# Designing a nanobody against the type III secretion system chaperone SpaK

Target, SpaK from Betaproteobacteria: MDMQNLDIATLVKAALQHLGFPGGPVKDIDGHSTICFNFDDAPSIYLVKDEYSVWLWSRISEFNESAMAQYGNDLLTHLMEPQAYLQMGQPILAERDGYLEYRGALHQDFLQSPESFGFSLQSFFNSMSDAHEIVNR

Starting nanobody, numbered sequentially along the chain: QVQLQESGGGLVQAGGSLRLSCAASGTIVSRMYMGWYRQAPGKERELVAGINSAGLKIYADSVKSRFTISRDNAKNTVYLQMNSLKPEDTAVYYCAAAEPGREEPDYWGQGTQVTVSS

The two are predicted to dock like this:
């Protein structure tokens, strides 16, 4: 897929309409192709387009090594579940700037329509929310 | 015919709170998208918070954690609880409604002024 020709803002607006929201203005957070979805009871989802892919990511907790001993097995089990909408089939967990980040690059087949993109966004939200619950118990 | 009436605006000092109300008639708010929008002088109208018919809520990044949208189906009313107000929140706030599948809201209220002083 040619990522430079992908109109991500139009795709996002159409996916939001599919989810029952009018396709209003979508704000860039840092002046680039980063888009933020904010929720009431869940971590925000950030969407960024780079040269090769579209990434979704969330900060699911502050990073805490001693707390990780309590939830590590459950989190690893969660990360092992297949997620076909992701390019590598699974999400990535990373520490960045003191936060635990849940990341996934979307598979190209899920960037072809608002419906498939909306499915990916919902699937990432559900999966990220499960990880968020694991790490904050 | 659908009518939306905002109330609860006013003048408040920075750090304060306000609760906006949007009473609807001619429709059922639980079957619609309902949203709060704001427009400051010289700026474009922007989404503040939205709630869809399924109850999923979204927020602008600038108001996340400070503002809360809610719906009271018995009163056919949507609320915006605004906490930790900043001068940058000064704007006319509009309630809006959309039927499912719309690209933009179908119905708008008249707006209510919120002014946050330092």
């Amino acid at each position: 897929m040619d990522m430079q020709n992908l109109d991500i803002a139009t795709l996002v607006k159409a996916a939001l309409q599919h989810l029952g929201f009018p396709g209003g203005p979508v704000k860039d957070i840092d002046g680039h192709s980063t888009i933020c979805f904010n929720f009431d009871d869940a971590p925000s989802i950030y969407l960024v387009k780079d040269e090769y892919s579209v990434w979704l990511w969330s900060r699911i907790s502050e990073f805490n090594e001693s707390a990780m001993a309590q939830y590590g097995n459950d989190l690893l089990t969660h990360l092992m579940e297949p997620q076909a909408y992701l390019q590598m089939g699974q999400p990535i967990l990373a520490e960045r700037d003191g936060y635990l980040e849940y990341r996934g690059a979307l598979h190209q087949d899920f960037l072809q329509s608002p419906e498939s993109f909306g499915f990916s966004l919902q699937s990432f939200f559900n999966s990220m929310s499960d990880a968020h619950e694991i790490v904050n118990r | 015919q659908v009518q939306l009436q905002e109330s609860g605006g006013g003048l408040v000092q920075a750090g304060g709170s306000l609760r906006l109300s949007c009473a609807a008639s001619g429709t059922i708010v639980s079957r619609m998208y309902m949203g709060w929008y704001r427009q400051a002088p010289g700026k474009e109208r922007e989404l503040v918070a939205g709630i869809n018919s399924a109850g999923l809520k979204i927020y602008a990044d600038s108001v996340k954690s400070r503002f809360t949208i809610s719906r009271d189906n018995a009163k056919n009313t949507v609320y915006l609880q605004m906490n930790s107000l900043k001068p940058e929140d000064t704007a006319v706030y509009y309630c809006a409604a959309a039927e499912p599948g719309r690209e933009e809201p179908d119905y708008w209220g008249q707006g209510t002024q919120v002014t946050v002083s330092s």

Every structure and outcome here comes from comparing computed models of the complex, and none is measured.

## Threonine in place of Lys57, serine in place of Arg102

Problem: Do these substitutions in the binder's CDR2 and CDR3 loops leave predicted binding unchanged?

Solution: No, predicted binding goes down. In the starting design, Lys57 forms a salt bridge with target Asp40, while Arg102 only grazes the target. The variant has no reliable modelled pose, so contacts cannot show which substitution is responsible. The starting design remains the current lead.

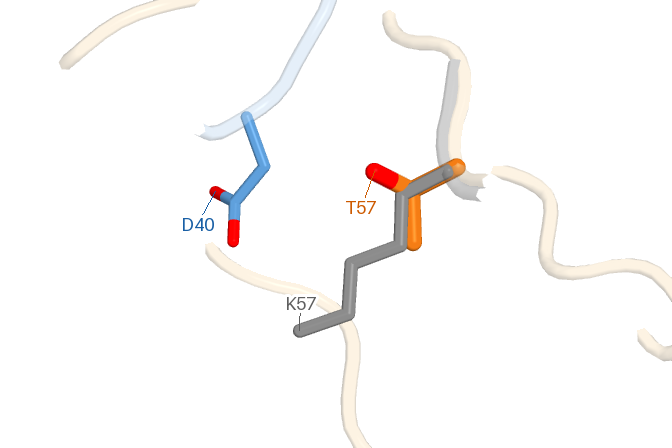
Threonine in place of Lys57, overlaid on the earlier pose near target Asp40, with the old side chain gray, the new one orange and the target blue. In every panel, a dashed line is a polar contact in that particular model; the text follows the consensus of the predictions, so the two can differ.

## Proline in place of Ile51, glutamate in place of Asn52

Problem: Is this CDR2 pair a good idea or a bad idea for binding?

Solution: A bad idea; predicted binding drops. In the current lead, Asn52 hydrogen-bonds to the backbone of target Leu19 and rests against target Phe21, which Ile51 just brushes. The variant cannot be placed with confidence. Proline may distort CDR2, or the longer, charged glutamate may fit poorly against the target backbone.

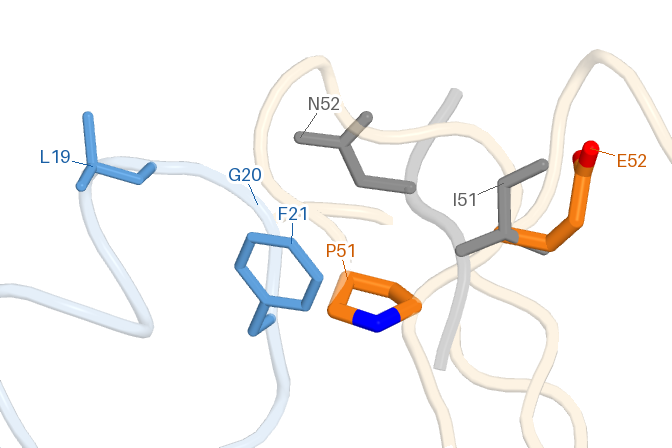
Proline in place of Ile51 and glutamate in place of Asn52, overlaid near target Leu19, Gly20 and Phe21.

## Tryptophan in place of Tyr59, glycine in place of Glu103

Problem: Which word fits this design's predicted binding, stronger or weaker?

Solution: Weaker. Tyr59 in CDR2 hydrogen-bonds to target Asn38 and Asp40 and lies against Phe39. Glu103 in CDR3 makes a backbone hydrogen bond with target Gly23. No dependable pose emerges for the variant. Tryptophan's bulk and lack of a hydroxyl could matter, as could glycine's flexibility.

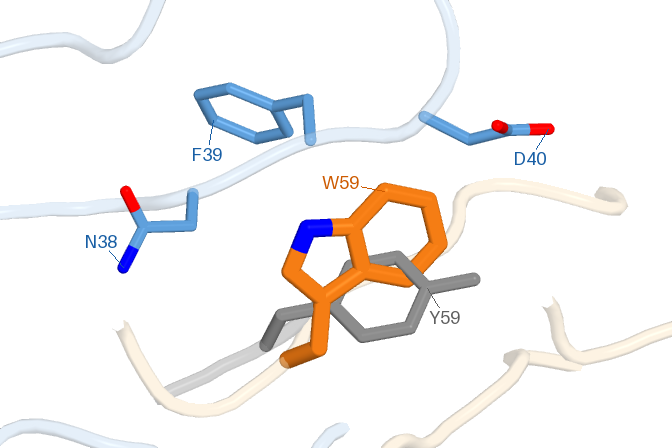
Tryptophan in place of Tyr59, with target Asn38, Phe39 and Asp40.

## Isoleucine in place of Tyr33, serine in place of Glu103

Problem: Might these CDR1 and CDR3 substitutions make the nanobody a weaker binder?

Solution: Yes, it is predicted to be weaker. Tyr33 sits against target Phe21 and Pro22, and Glu103 against target Gln17. Both replacements are smaller and might give up that packing, but the new pose is too uncertain to tell.

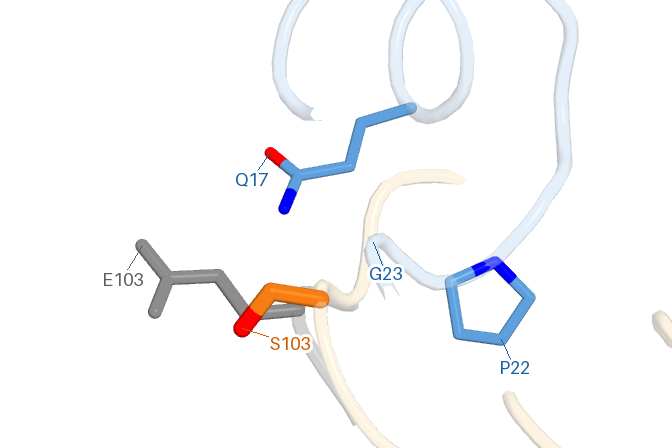
Serine in place of Glu103, overlaid near target Gln17, Pro22 and Gly23.

## Aspartate in place of both Asn52 and Glu103

Problem: Is there a gain, a loss or no change from these two binder aspartates?

Solution: A loss in predicted binding. Both substitutions look conservative, but aspartate cannot donate a side-chain hydrogen bond as asparagine can, which may cost the link to target Leu19. It also shortens the side chain beside target Gln17. Without a trustworthy pose, either explanation is tentative.

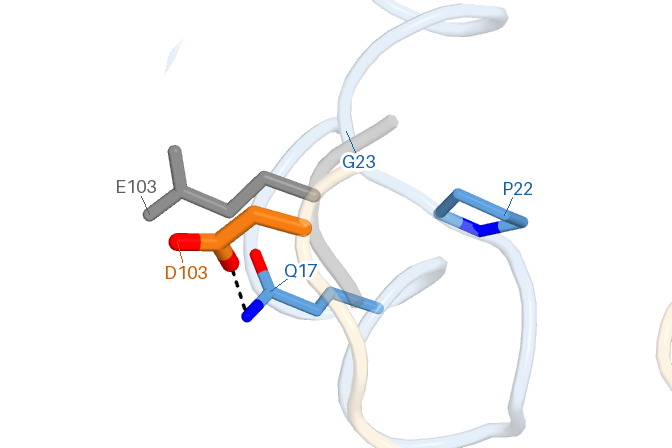
Aspartate in place of Glu103, with target Gln17, Pro22 and Gly23.

## Glutamine in place of Ile58, leucine in place of Pro105

Problem: After these CDR2 and CDR3 substitutions, does predicted binding go down?

Solution: Yes, it goes down. Ile58 and Pro105 make nonpolar contacts with target Phe21 and Pro22, respectively. The variant finds no convincing placement. Polar glutamine is plausibly a poor partner for the phenyl ring, and removing proline may loosen CDR3.

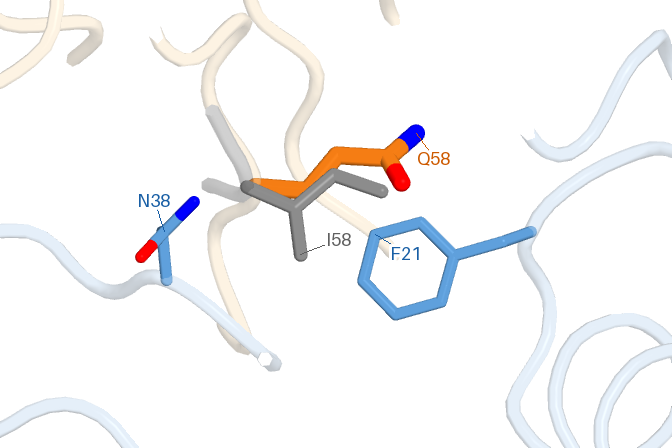
Glutamine in place of Ile58, with target Phe21 and Asn38.

## Glutamate in place of Tyr33, tyrosine in place of Gly50

Problem: Does this CDR1 and CDR2 pair leave binding unchanged?

Solution: No, modelled binding goes down. Tyr33 gives up the ring that meets target Phe21 and Pro22, while Gly50, at the edge of that same phenylalanine, acquires a large one. Crowding at position 50 is possible, but the pose is unreliable and the effects cannot be separated.

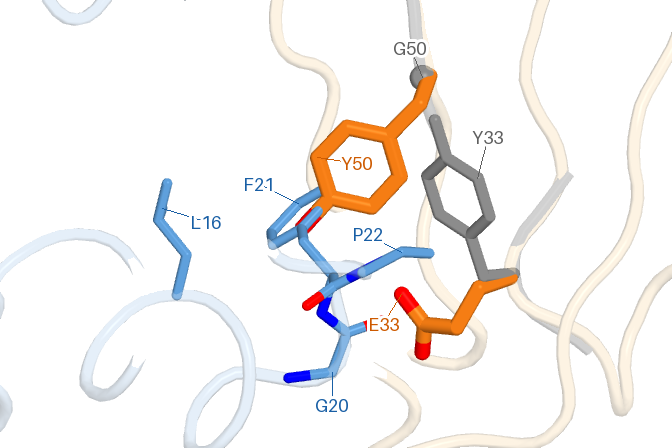
Glutamate in place of Tyr33 and tyrosine in place of Gly50, overlaid near target Leu16, Gly20, Phe21 and Pro22.

## Valine in place of Ile51, serine in place of Asn52

Problem: Is shortening these two CDR2 side chains a good idea or a bad idea?

Solution: A bad idea; expected affinity drops. Serine can hydrogen-bond but may not reach the backbone of target Leu19 as Asn52 does, though no firm pose confirms this. Every design replacing Asn52 has fared worse, always with a second substitution alongside.

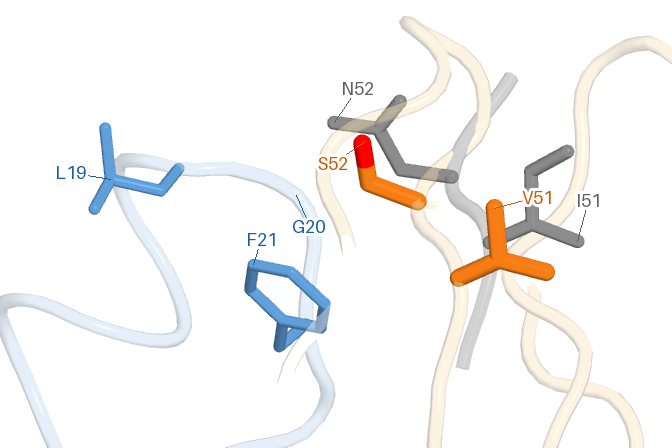
Valine in place of Ile51 and serine in place of Asn52, with target Leu19, Gly20 and Phe21.

## Valine in place of Leu56, histidine in place of Arg102

Problem: With these CDR2 and CDR3 substitutions, is predicted binding stronger or weaker?

Solution: Neither; it is about equal. Leu56 touches target Phe21 and Phe39, and the shorter valine keeps only Phe21. Histidine, like the arginine before it, merely skims the target. The contact between position 56 and target Phe39 therefore seems dispensable. The starting design is still the current lead.

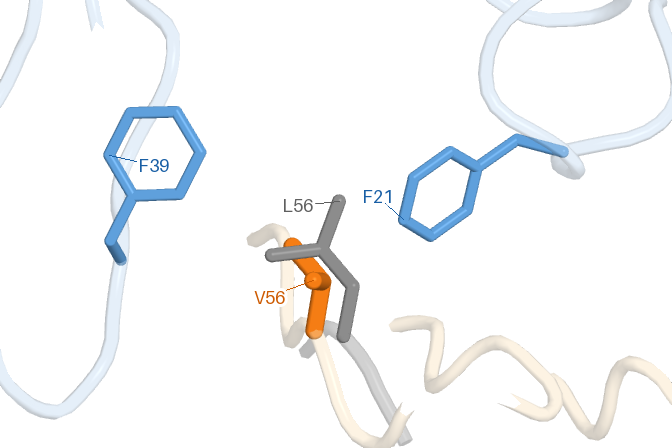
Valine in place of Leu56, with target Phe21 and Phe39.

## Threonine in place of Lys57, leucine in place of Ile58

Problem: Would these neighbouring CDR2 substitutions make a weaker binder?

Solution: Not weaker; it is predicted to be stronger. Threonine trades the salt bridge with target Asp40 for a hydrogen bond to that residue's backbone. Where Ile58 meets only target Phe21, leucine also reaches Phe37 and Phe39, and binder Leu56 gains contact with target Phe125.

Leucine branches farther from the backbone than isoleucine, which may suit this aromatic cluster, although neither substitution is tested alone. Both carry forward into the new current lead.

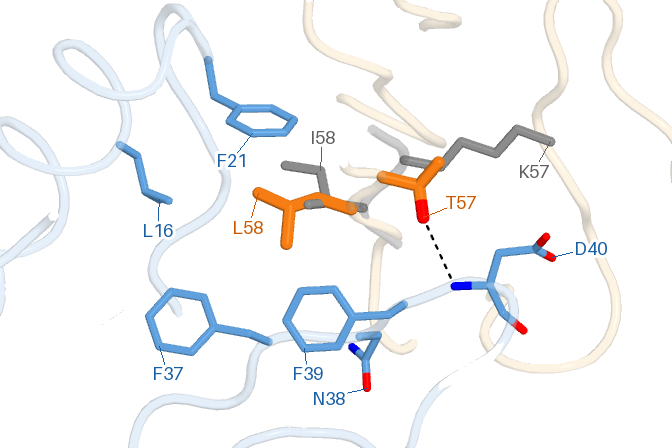
Threonine in place of Lys57 and leucine in place of Ile58, with target residues including Phe21, Phe37, Phe39 and Asp40.

## Isoleucine in place of Thr57, arginine in place of Pro105

Problem: Do these binder substitutions bring a gain, a loss or no change?

Solution: A large predicted loss. Isoleucine removes the hydroxyl from a residue that hydrogen-bonds to target Asp40, and arginine puts a long, charged chain where proline meets target Pro22. Either could be harmful, but there is no credible pose to inspect.

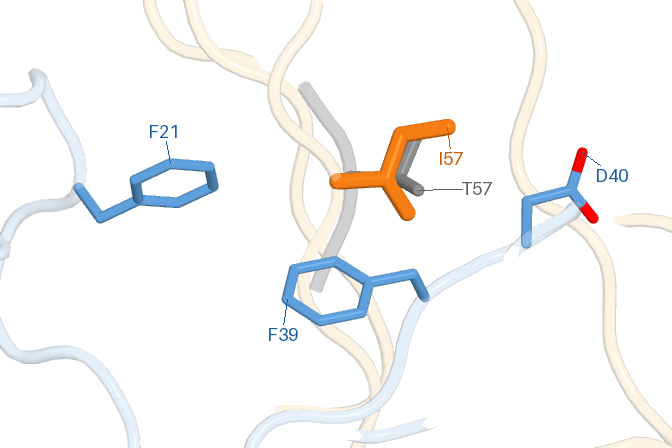
Isoleucine in place of Thr57, overlaid near target Phe21, Phe39 and Asp40.

## Aspartate in place of Tyr33, serine in place of Arg102

Problem: Does binding go down after these CDR1 and CDR3 substitutions?

Solution: No, predicted binding goes up instead, and by a lot. Aspartate touches target Gly20, whereas tyrosine lies on Phe21 and Pro22. Position 102 stays marginal. In the binder's framework, Tyr37 now hydrogen-bonds to the backbone of target Pro22, and Leu47 meets target Gly23 and Gly24. Binder Leu56 and Ala98 lose contact with target Phe39 and Pro22, respectively, and binder Glu103 loses its bond to target Gly23.

The smaller side chains may let the target loop settle against the framework. Size alone is no guarantee, since the designs with isoleucine or glutamate at position 33 fare worse with their different partners. Context evidently matters, as Thr57 and Ser102 together are also unfavorable in the starting design. This design becomes the current lead.

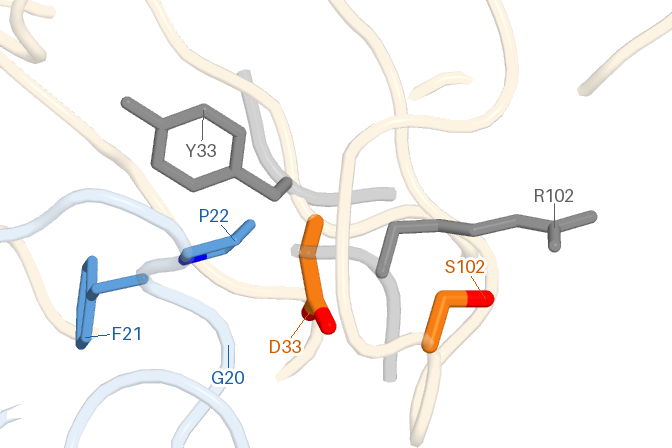
Aspartate in place of Tyr33 and serine in place of Arg102, with target Gly20, Phe21 and Pro22.

## Tyrosine in place of Asp33, valine in place of Tyr59

Problem: Do these binder substitutions leave binding unchanged?

Solution: No, computed binding falls sharply. Tyr33 returns to target Phe21 and Pro22, while binder Tyr37 loses its bond to Pro22 and binder Leu47 leaves target Gly23. Valine keeps the backbone pairing with target Asn38 but loses Tyr59's other hydrogen bonds to Asn38 and Asp40. Both substitutions may contribute, and new packing elsewhere does not compensate.

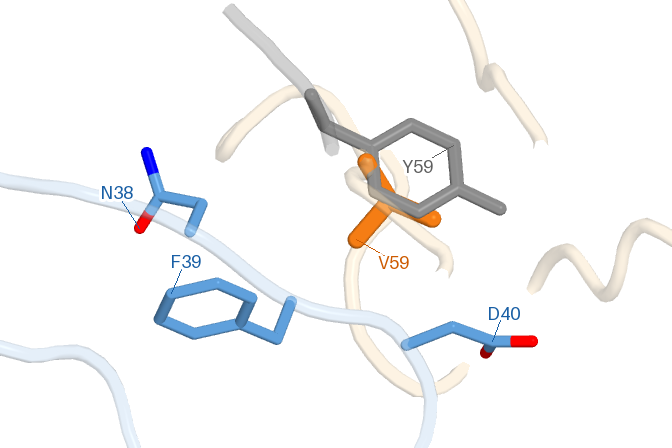
Valine in place of Tyr59, with target Asn38, Phe39 and Asp40.

## Glutamate in place of Tyr59, alanine in place of Glu104

Problem: Is this CDR2 and CDR3 pair a good idea or a bad idea?

Solution: A bad idea; predicted binding drops steeply. Glutamate keeps none of Tyr59's contacts with target Asn38, Phe39 and Asp40, perhaps because Asp40 repels it. Binder Thr57 also loses a hydrogen bond to Asp40. Position 104 hardly reaches target Pro22 before or after, making position 59 the likelier cause.

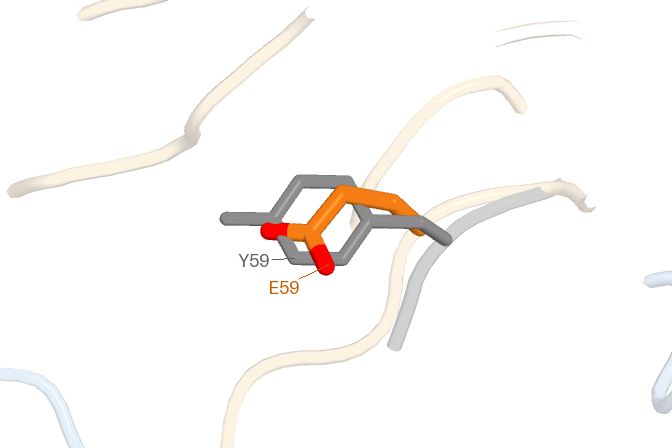
Glutamate in place of Tyr59, with the old binder overlaid on the new pose and no target residue close enough to draw.

## Tyrosine in place of Asp33, alanine in place of Ser53

Problem: Is predicted binding stronger or weaker with these CDR1 and CDR2 substitutions?

Solution: Much weaker. Position 53 has no stable target contact as either residue. Tyr33 again exchanges target Gly20 for Phe21 and Pro22, and binder Leu47 again loses target Gly23. This suggests that the ring holds part of the target loop away from the framework, though an indirect effect of alanine remains possible.

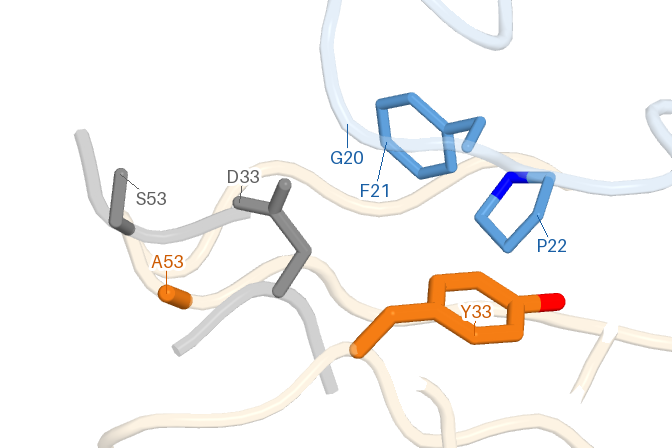
Tyrosine in place of Asp33 and alanine in place of Ser53, with target Gly20, Phe21 and Pro22.

## Lysine in place of Thr57, tyrosine in place of Leu58

Problem: Might this CDR2 pair make the nanobody a weaker binder?

Solution: Yes, far weaker in the prediction. Lysine restores the salt bridge to target Asp40 at the expense of threonine's hydrogen bonds. Tyrosine retains target Leu16 and Phe21 but loses Phe37 and Phe39, and binder Tyr59 loses part of its hold on target Asn38. A rigid, polar-tipped ring probably fits the cluster less well than leucine.

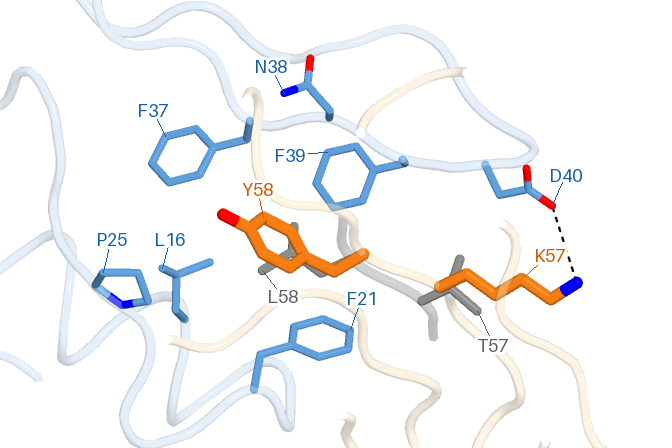
Lysine in place of Thr57 and tyrosine in place of Leu58, with target residues including Leu16, Phe21, Phe37, Phe39 and Asp40.

## Leucine in place of Gly50, phenylalanine in place of Leu58

Problem: Is there a gain, a loss or no change from enlarging these CDR2 residues?

Solution: A large loss in expected affinity. Leu58 already nestles among target Leu16, Phe21, Phe37 and Phe39, with binder Gly50 close to Phe21. Extra bulk may overfill this space even though it is nonpolar, but the variant's pose is too doubtful to confirm that.

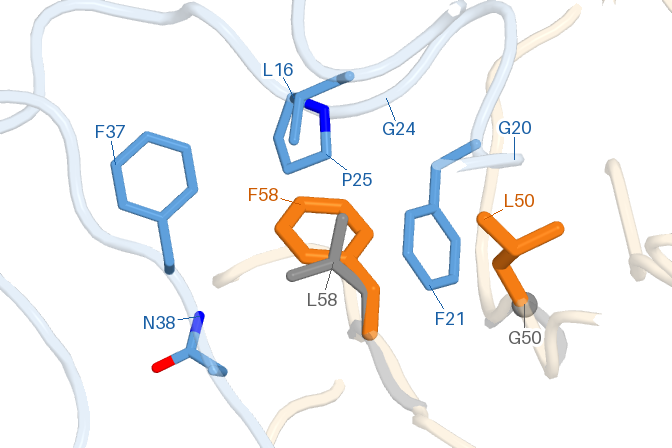
Leucine in place of Gly50 and phenylalanine in place of Leu58, overlaid near target residues including Leu16, Phe21 and Phe37.

## Asparagine in place of Thr57, tryptophan in place of Tyr59

Problem: After these CDR2 substitutions, does predicted binding go down?

Solution: Yes, it goes far down. Thr57 and Tyr59 both hydrogen-bond to target Asp40, and this design removes both hydroxyls. The replacements may be unable to reproduce that geometry, although no reliable pose shows what they do instead.

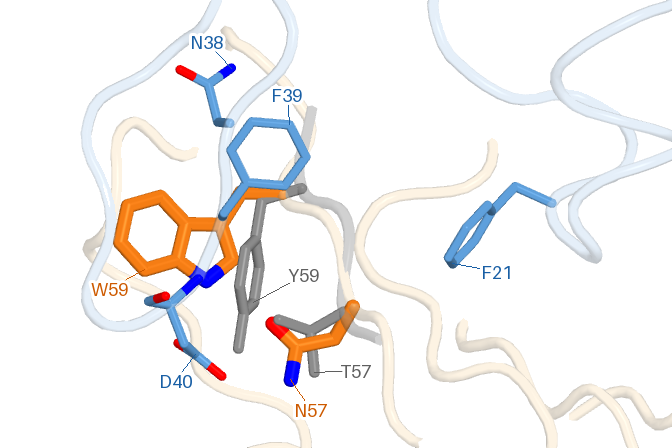
Asparagine in place of Thr57 and tryptophan in place of Tyr59, overlaid near target Phe21, Asn38, Phe39 and Asp40.

## What SpaK wants from a binder

The best design has aspartate in place of Tyr33, threonine in place of Lys57, leucine in place of Ile58 and serine in place of Arg102. It is predicted to bind far better than the start, with moderate confidence in the modelled interface.

Final sequence: QVQLQESGGGLVQAGGSLRLSCAASGTIVSRMDMGWYRQAPGKERELVAGINSAGLTLYADSVKSRFTISRDNAKNTVYLQMNSLKPEDTAVYYCAAAEPGSEEPDYWGQGTQVTVSS

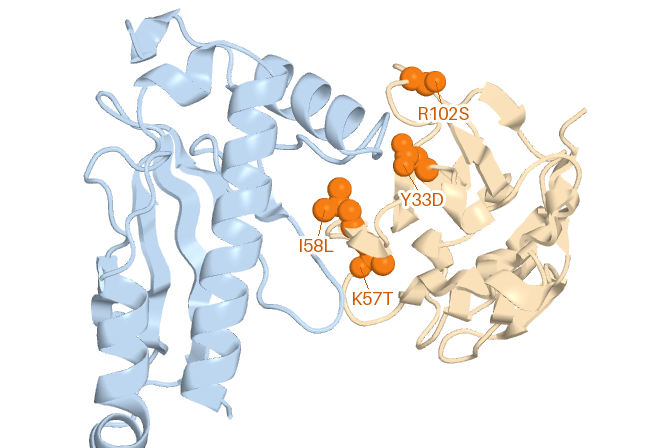
The whole final complex, with the target pale blue, the binder pale orange and side chains that differ from the start as orange spheres.

The predictions favor an interface carried mainly by the binder's CDR2. Leu58 fits the hydrophobic cluster of target Leu16, Phe21, Phe37 and Phe39, helped by an aliphatic residue at position 56. Binder Thr57 and Tyr59 offer neutral hydrogen-bonding groups to target Asp40, Tyr59 also pairs with the backbone of target Asn38, and binder Asn52 bonds to the backbone of target Leu19. They also favor the small Asp33 together with Ser102, a combination in which framework Tyr37 and Leu47 engage the target loop from Pro22 to Gly24.

The predictions disfavor restoring tyrosine at binder position 33, adding bulk at 50 or 58, and replacing Asn52, Tyr59 or Pro105. Because every design changes two residues, these preferences are inferred from combinations and may shift in another background.